The target is the BolA protein from Rhodospirillales: MDYRTRIEDKLTRHLEPVRLRIKDVSHRHAGHADRRVSDAPEGGETHFSVEVVSARFDGMARLARHRLVNELLADELKERVHALQLRTLTPAEDAAAADSPRRR

Starting nanobody (VHH), numbered sequentially along the chain: EVQLLESGGGEVQPGGSLRLSCAASGFTVGSNTMSWYRQAPGKQREWVSVIGPDGSTGYAESVKGRFTISRDNAKNTLYLQMSSLRAEDTAVYYCTSRITDPRSPPYRYLYWGQGTLVTVKP

A model of the two together, with the target as the first chain:
Amino acid sequence: MDYRTRIEDKLTRHLEPVRLRIKDVSHRHAGHADRRVSDAPEGGETHFSVEVVSARFDGMARLARHRLVNELLADELKERVHALQLRTLTPAEDAAAADSPRRR
Amino acid sequence: EVQLLESGGGEVQPGGSLRLSCAASGFTVGSNTMSWYRQAPGKQREWVSVIGPDGSTGYAESVKGRFTISRDNAKNTLYLQMSSLRAEDTAVYYCTSRITDPRSPPYRYLYWGQGTLVTVKP
């Protein structure tokens, strides 16, 4: 499995997200944002933007949600993935965001 | 419309075998990650197995070496071959897939079948 599929599978197994978006954003960081680092290898899969909507986040602060996601993906982060941009929502928060186009 | 329909469940003796099927419509099995889950009475639902679009597979440790996930892309059908069945394998088995909803691309949503009951008699 490629890393995008591995991330999707692990998040699905552990969080059963009602909605999930995973985007490889490695191209945004190659050659501009990360010049000191030669860890943007060809073929991508080093930087991902992840939006996860899961009821399992209910009652959790956003820092705890991010820590949980990083723990679930520890193997991927050790192997090839250098950065995750995370958006972690409950279904209630996701519904509220759709009704309000404010940025934050 | 996305549909997932499991079949092939039934009663079996310990050590026996069953083959579960999941007929899919509204999407292509071979282009999506497909999974099996199970839920025993009074227990939380648990992951059993996965097959990715590239044909790579994964298994829960409790079923590794006894269960085989496969698919038939021409029939748009997912399979679970279960062998060396044990009493603890008694559960309702569900097939799942995470599918792009055409109304909300690029977001992907998790879909479930209704389940098929497997009973391994003690």

All structures and binding outcomes here come from prediction, not measurement.

Round 1 combines Pro105→Ser, Tyr107→Thr and Tyr109→Arg in the binder's CDR3, and scores below the starting design, the initial reference. Pro105 has no steady contact, but both tyrosines lie against target Arg19, and Tyr107 also meets target Arg21 and Glu51. The variant cannot be placed reliably. Lost aromatic packing or a positive charge beside Arg19 could be responsible.

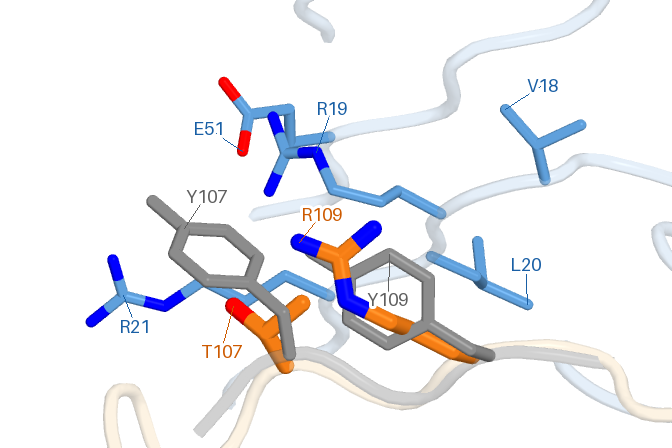
Tyr107→Thr and Tyr109→Arg are shown with old side chains in gray, new ones in orange, and target residues including Arg19, Arg21 and Glu51 in blue. Each close-up shows one of several predicted models, with close polar atoms joined by dashes; the text goes by what most predictions agree on, which may be fewer bonds.

In round 2, Ser56→Tyr in CDR2 is predicted to weaken binding greatly. The serine only grazes target Met1, and the variant has no dependable binding geometry, so contacts do not explain the loss.

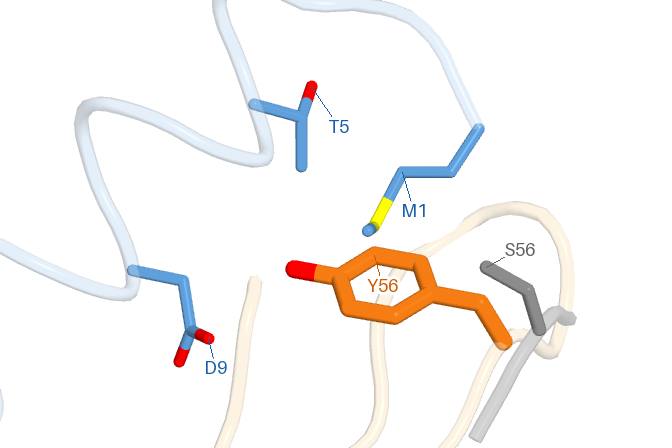
Ser56→Tyr is shown with target Met1, Thr5 and Asp9.

Round 3 tries Ser56→Trp, and predicted affinity decreases. The pose near target Met1 is again uncertain. Tryptophan costs less than the smaller tyrosine, so size alone seems not to set the penalty.

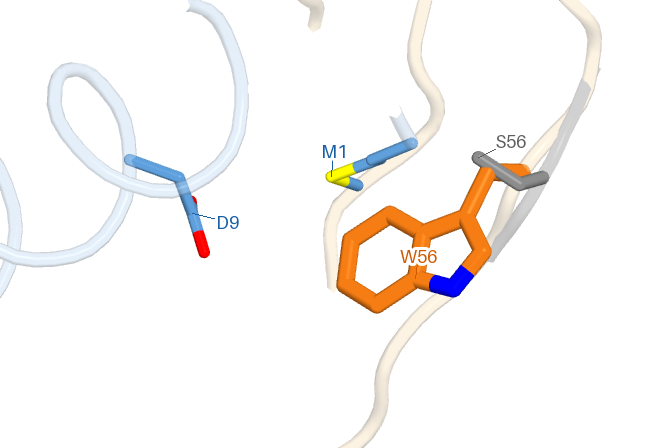
Ser56→Trp is overlaid on the reference pose beside target Met1 and Asp9.

Round 4 brings Tyr107→Trp, Tyr109→Trp and Leu110→Tyr, which together are predicted to destabilize the complex severely. In the reference, the tyrosines cover the target strand around Arg19, and Leu110 rests on Thr12 of a target helix. Three larger side chains may crowd this surface, but no trustworthy pose shows which is at fault.

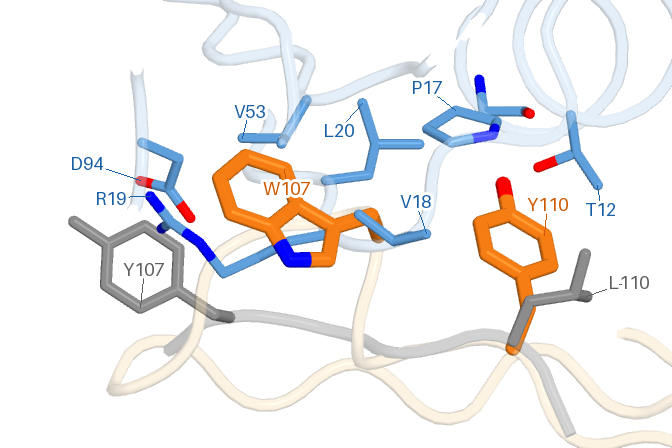
Tyr107→Trp and Leu110→Tyr are overlaid on the reference pose near target Thr12, Pro17 and Arg19.

Ser56→Leu, in round 5, scores far below the reference. No reliable arrangement replaces the serine's light touch on target Met1. With aliphatic and aromatic replacements all losing, this position may prefer a small, polar residue.

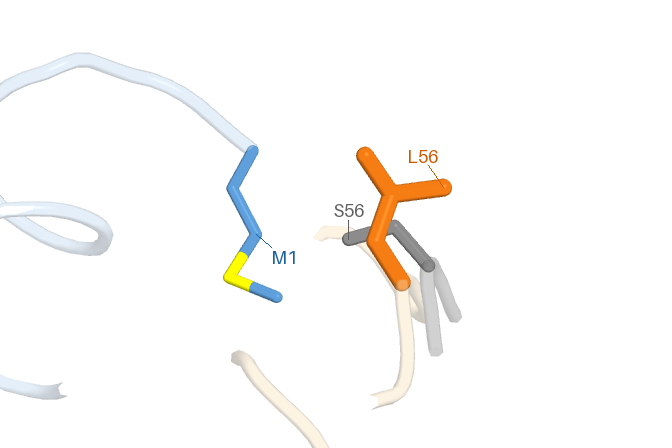
Ser56→Leu is shown with target Met1.

Round 6 makes Tyr107→Trp alone, and predicted affinity increases sharply. The tryptophan keeps the tyrosine's contacts with target Arg19, Arg21 and Glu51 and adds Leu20. Its broader ring probably covers more of the strand and its long arginine side chains. The loss in round 4 therefore seems to involve the other two changes, alone or in combination with this one. The variant becomes the reference.

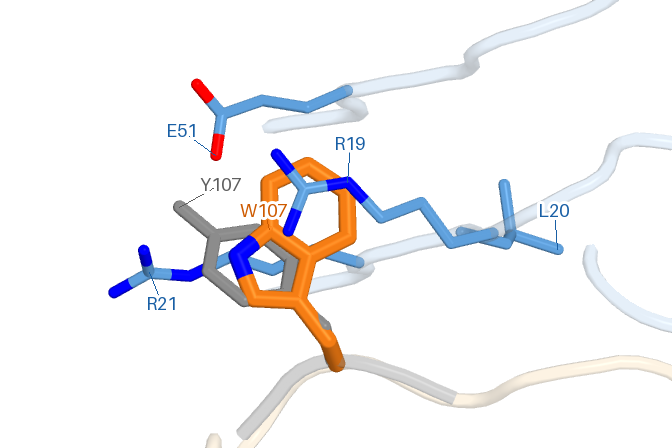
Tyr107→Trp is shown with target Arg19, Leu20, Arg21 and Glu51.

Round 7 changes all three CDRs with Thr33→Phe, Val50→Leu and Arg98→Lys, and is predicted to impair binding heavily. Beforehand, Thr33 skims target Thr5 and Asp9, and Val50 touches target Met1. Binder Arg98 lies against target Glu8, Thr12, Pro17 and Leu20, hydrogen bonding to Thr12 and the Pro17 backbone. Lysine may fail to reproduce those bonds, or the added bulk elsewhere may not fit; the variant's pose is too uncertain to tell.

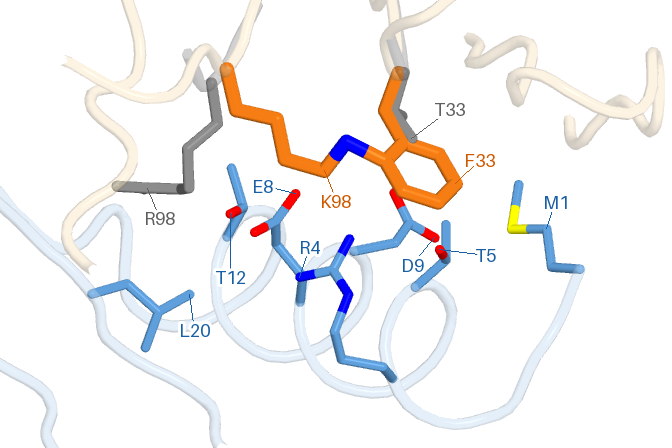
Arg98→Lys and Thr33→Phe are overlaid on the reference pose near target Thr5, Glu8, Asp9 and Thr12.

In round 8, Gly52→Tyr in CDR2 is predicted to strengthen binding. Glycine scarcely reaches target Met1, whereas tyrosine packs against Met1 and the helix residues Thr5 and Asp9, with a hydrogen bond to Asp9. The ring appears to fill vacant space while offering the carboxylate a partner. Elsewhere, target Val18 gains packing from binder Tyr109 and a backbone hydrogen bond with binder Leu110. The change is kept.

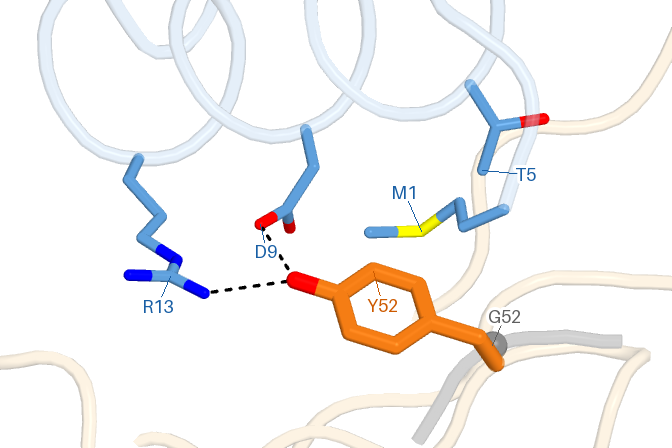
Gly52→Tyr is shown with target Met1, Thr5, Asp9 and Arg13.

Round 9, Pro106→Tyr in CDR3, scores below the new reference. Proline touches target Arg21, and tyrosine extends to Lys23 as well. However, binder Arg98 loses its packing with target Thr12, as does binder Tyr109 with target Val18. The local gain may come at the expense of how the remaining loop sits.

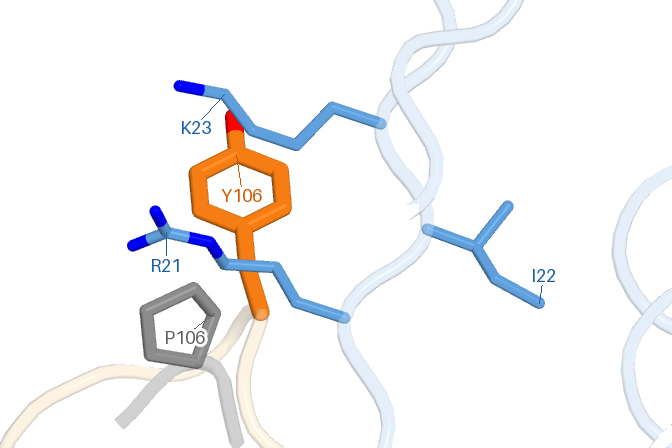
Pro106→Tyr is shown with target Arg21, Ile22 and Lys23.

With Ser104→Asp in round 10, predicted affinity is essentially unchanged. This CDR3 serine has no steady partner, while aspartate forms a salt bridge with target Arg19. The attraction may only repay the cost of taking the charges out of water. The reference stands.

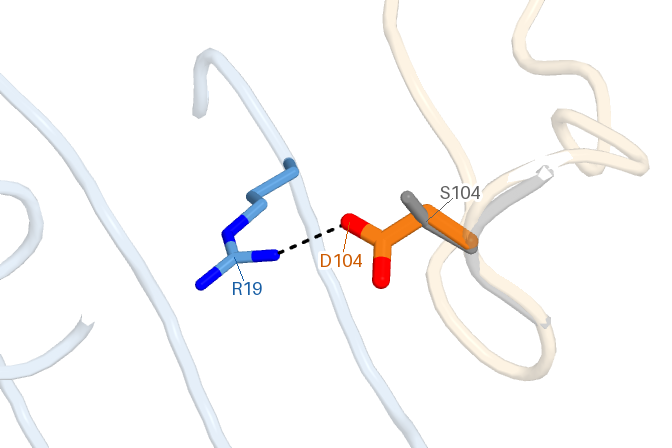
Ser104→Asp is shown with target Arg19.

Round 11 joins Ser104→Asp, Pro106→Tyr and Trp107→Thr, and the set is predicted to stabilize the complex. Asp104 now pairs with target Arg21. Tyr106 lies along target Arg21 and Lys23, and its backbone hydrogen bonds to target Arg4 and the Ile22 backbone. Thr107 retains only target Arg19, giving up the tryptophan's contacts with Leu20, Arg21, Glu51 and Val53. Meanwhile, binder Arg98 exchanges its hydrogen bonds to target Thr12 and Pro17 for salt bridges with Glu8 and Asp9.

Neither of the first two changes helps alone, and the third is not tested separately, so the credit belongs to the combination. Replacing proline frees a backbone NH, and threonine suits extended chains, which together may let CDR3 pair further along the target strand. All three changes enter the reference.

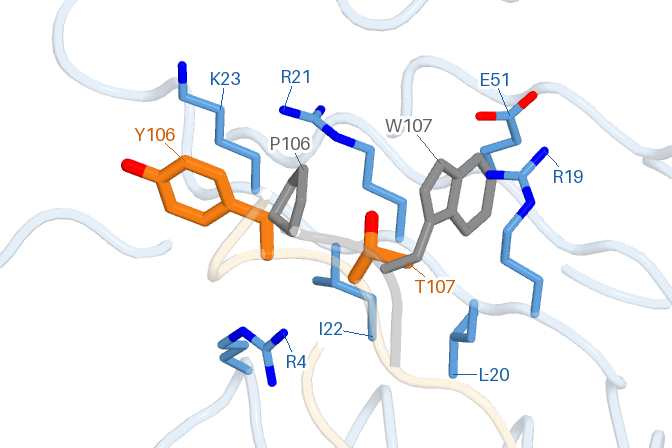
Trp107→Thr and Pro106→Tyr are shown with target Arg4, Arg19, Arg21, Ile22 and Lys23.

Tyr106→Trp, in round 12, scores level with the reference and is not retained. Tryptophan preserves the packing against target Arg21 and Lys23 and the backbone bond with Ile22. The bond to target Arg4 disappears, while binder Arg45 gains packing with target Glu16. The larger ring seems to offer no net benefit.

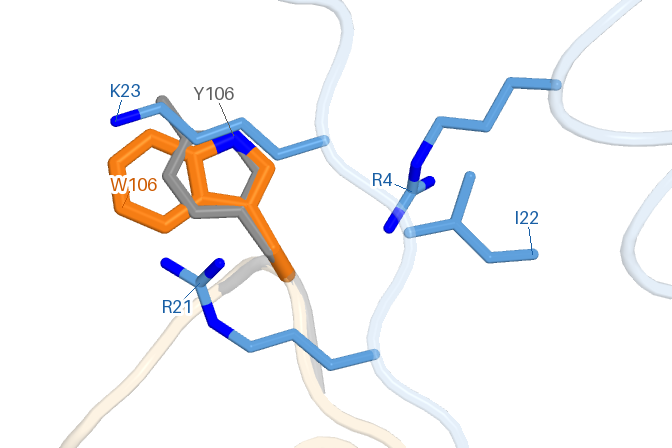
Tyr106→Trp is shown with target Arg4, Arg21, Ile22 and Lys23.

Round 13 introduces Leu110→Trp, and predicted affinity decreases steeply. Both residues touch target Thr12 and Pro17 and bond to the Val18 backbone, but tryptophan trades Glu16 for Leu20. Binder Tyr52 and Arg98 lose packing with target Thr5 and Asp9, respectively, and binder Tyr106 loses its bond to target Arg4. These scattered losses suggest that the bulky ring shifts the whole interface.

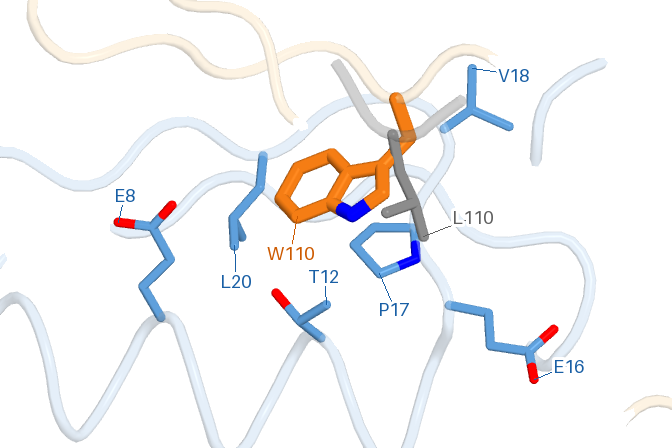
Leu110→Trp is shown with target Thr12, Glu16, Pro17, Val18 and Leu20.

In round 14, Tyr52→Lys, Thr107→Trp and Arg108→Tyr are predicted to weaken binding greatly. In the reference, Tyr52 bonds to target Asp9 and Thr107 touches target Arg19. Arg108, though close to the like-charged target Arg4, forms a salt bridge with Glu8 and a backbone bond with Leu20. The variant has no credible pose. Removing that salt bridge or the ring at 52 could explain the result, but the effects cannot be separated.

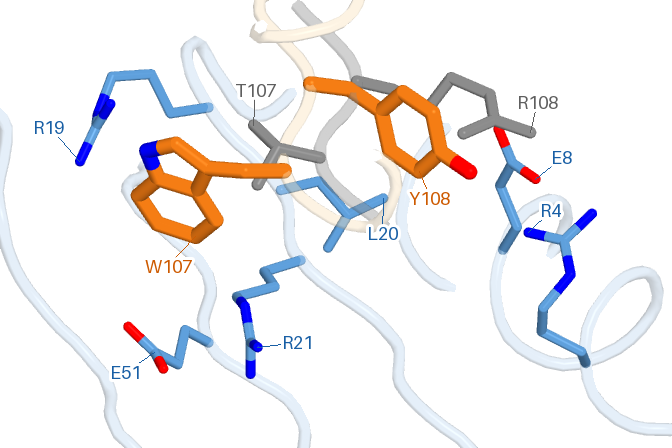
Thr107→Trp and Arg108→Tyr are shown with target Arg4, Glu8, Arg19, Leu20 and Arg21.

Round 15, Tyr109→Trp, leaves predicted binding about the same. Tryptophan keeps the contact with target Arg19 and adds Val18, while binder Arg98 loses packing with target Asp9. Gain and loss may cancel, and tyrosine stays.

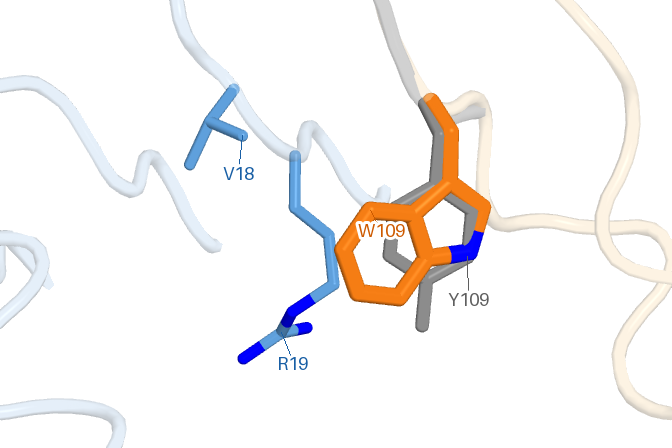
Tyr109→Trp is shown with target Val18 and Arg19.

In round 16, Tyr106→Asp scores on a par with the reference and is not adopted. Aspartate replaces the ring's packing with salt bridges to target Arg21 and Lys23, still rests against Lys23, and keeps the backbone bonds to Arg4 and Ile22. Binder Tyr52 loses contact with target Thr5. That such different side chains perform alike suggests that, in this loop arrangement, the backbone at 106 matters most.

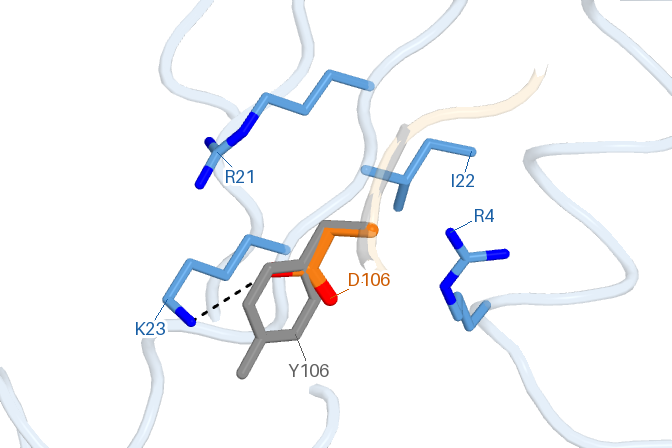
Tyr106→Asp is shown with target Arg4, Arg21, Ile22 and Lys23.

The best design comes from round 11, carries Gly52→Tyr, Ser104→Asp, Pro106→Tyr and Tyr107→Thr, and scores far above the start, with a confidently predicted interface: EVQLLESGGGEVQPGGSLRLSCAASGFTVGSNTMSWYRQAPGKQREWVSVIYPDGSTGYAESVKGRFTISRDNAKNTLYLQMSSLRAEDTAVYYCTSRITDPRDPYTRYLYWGQGTLVTVKP

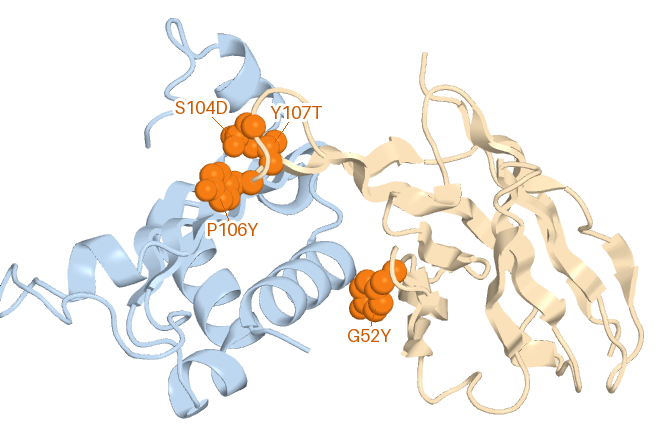
The final complex is shown with the target in pale blue, the binder in pale orange, and side chains that differ from the start as orange spheres.

The predictions favor a binder whose CDR3 runs along the target strand, with backbone bonds from positions 106, 108 and 110 to target Ile22, Leu20 and Val18. Facing the acidic side of the target helix, they favor a hydrogen-bonding aromatic at 52 for Asp9 and retain arginines at 98 and 108 for Glu8 and Asp9, although neither arginine is changed in isolation. The binder framework completes the site: Tyr37 bonds to the target Thr12 backbone, Trp47 covers target Arg13, and Arg45 and Trp112 meet target Glu16.

Along the basic strand, the preferred side chains depend on one another. Tryptophan at 107 is favored beside Pro106, but Asp104, Tyr106 and Thr107 together score higher still. In that setting, 106 accepts tyrosine, tryptophan or aspartate, and 109 accepts tyrosine or tryptophan. The predictions argue against large hydrophobic residues in place of Ser56, tryptophan in place of the more compact Leu110, and local contacts gained at the cost of others across the interface.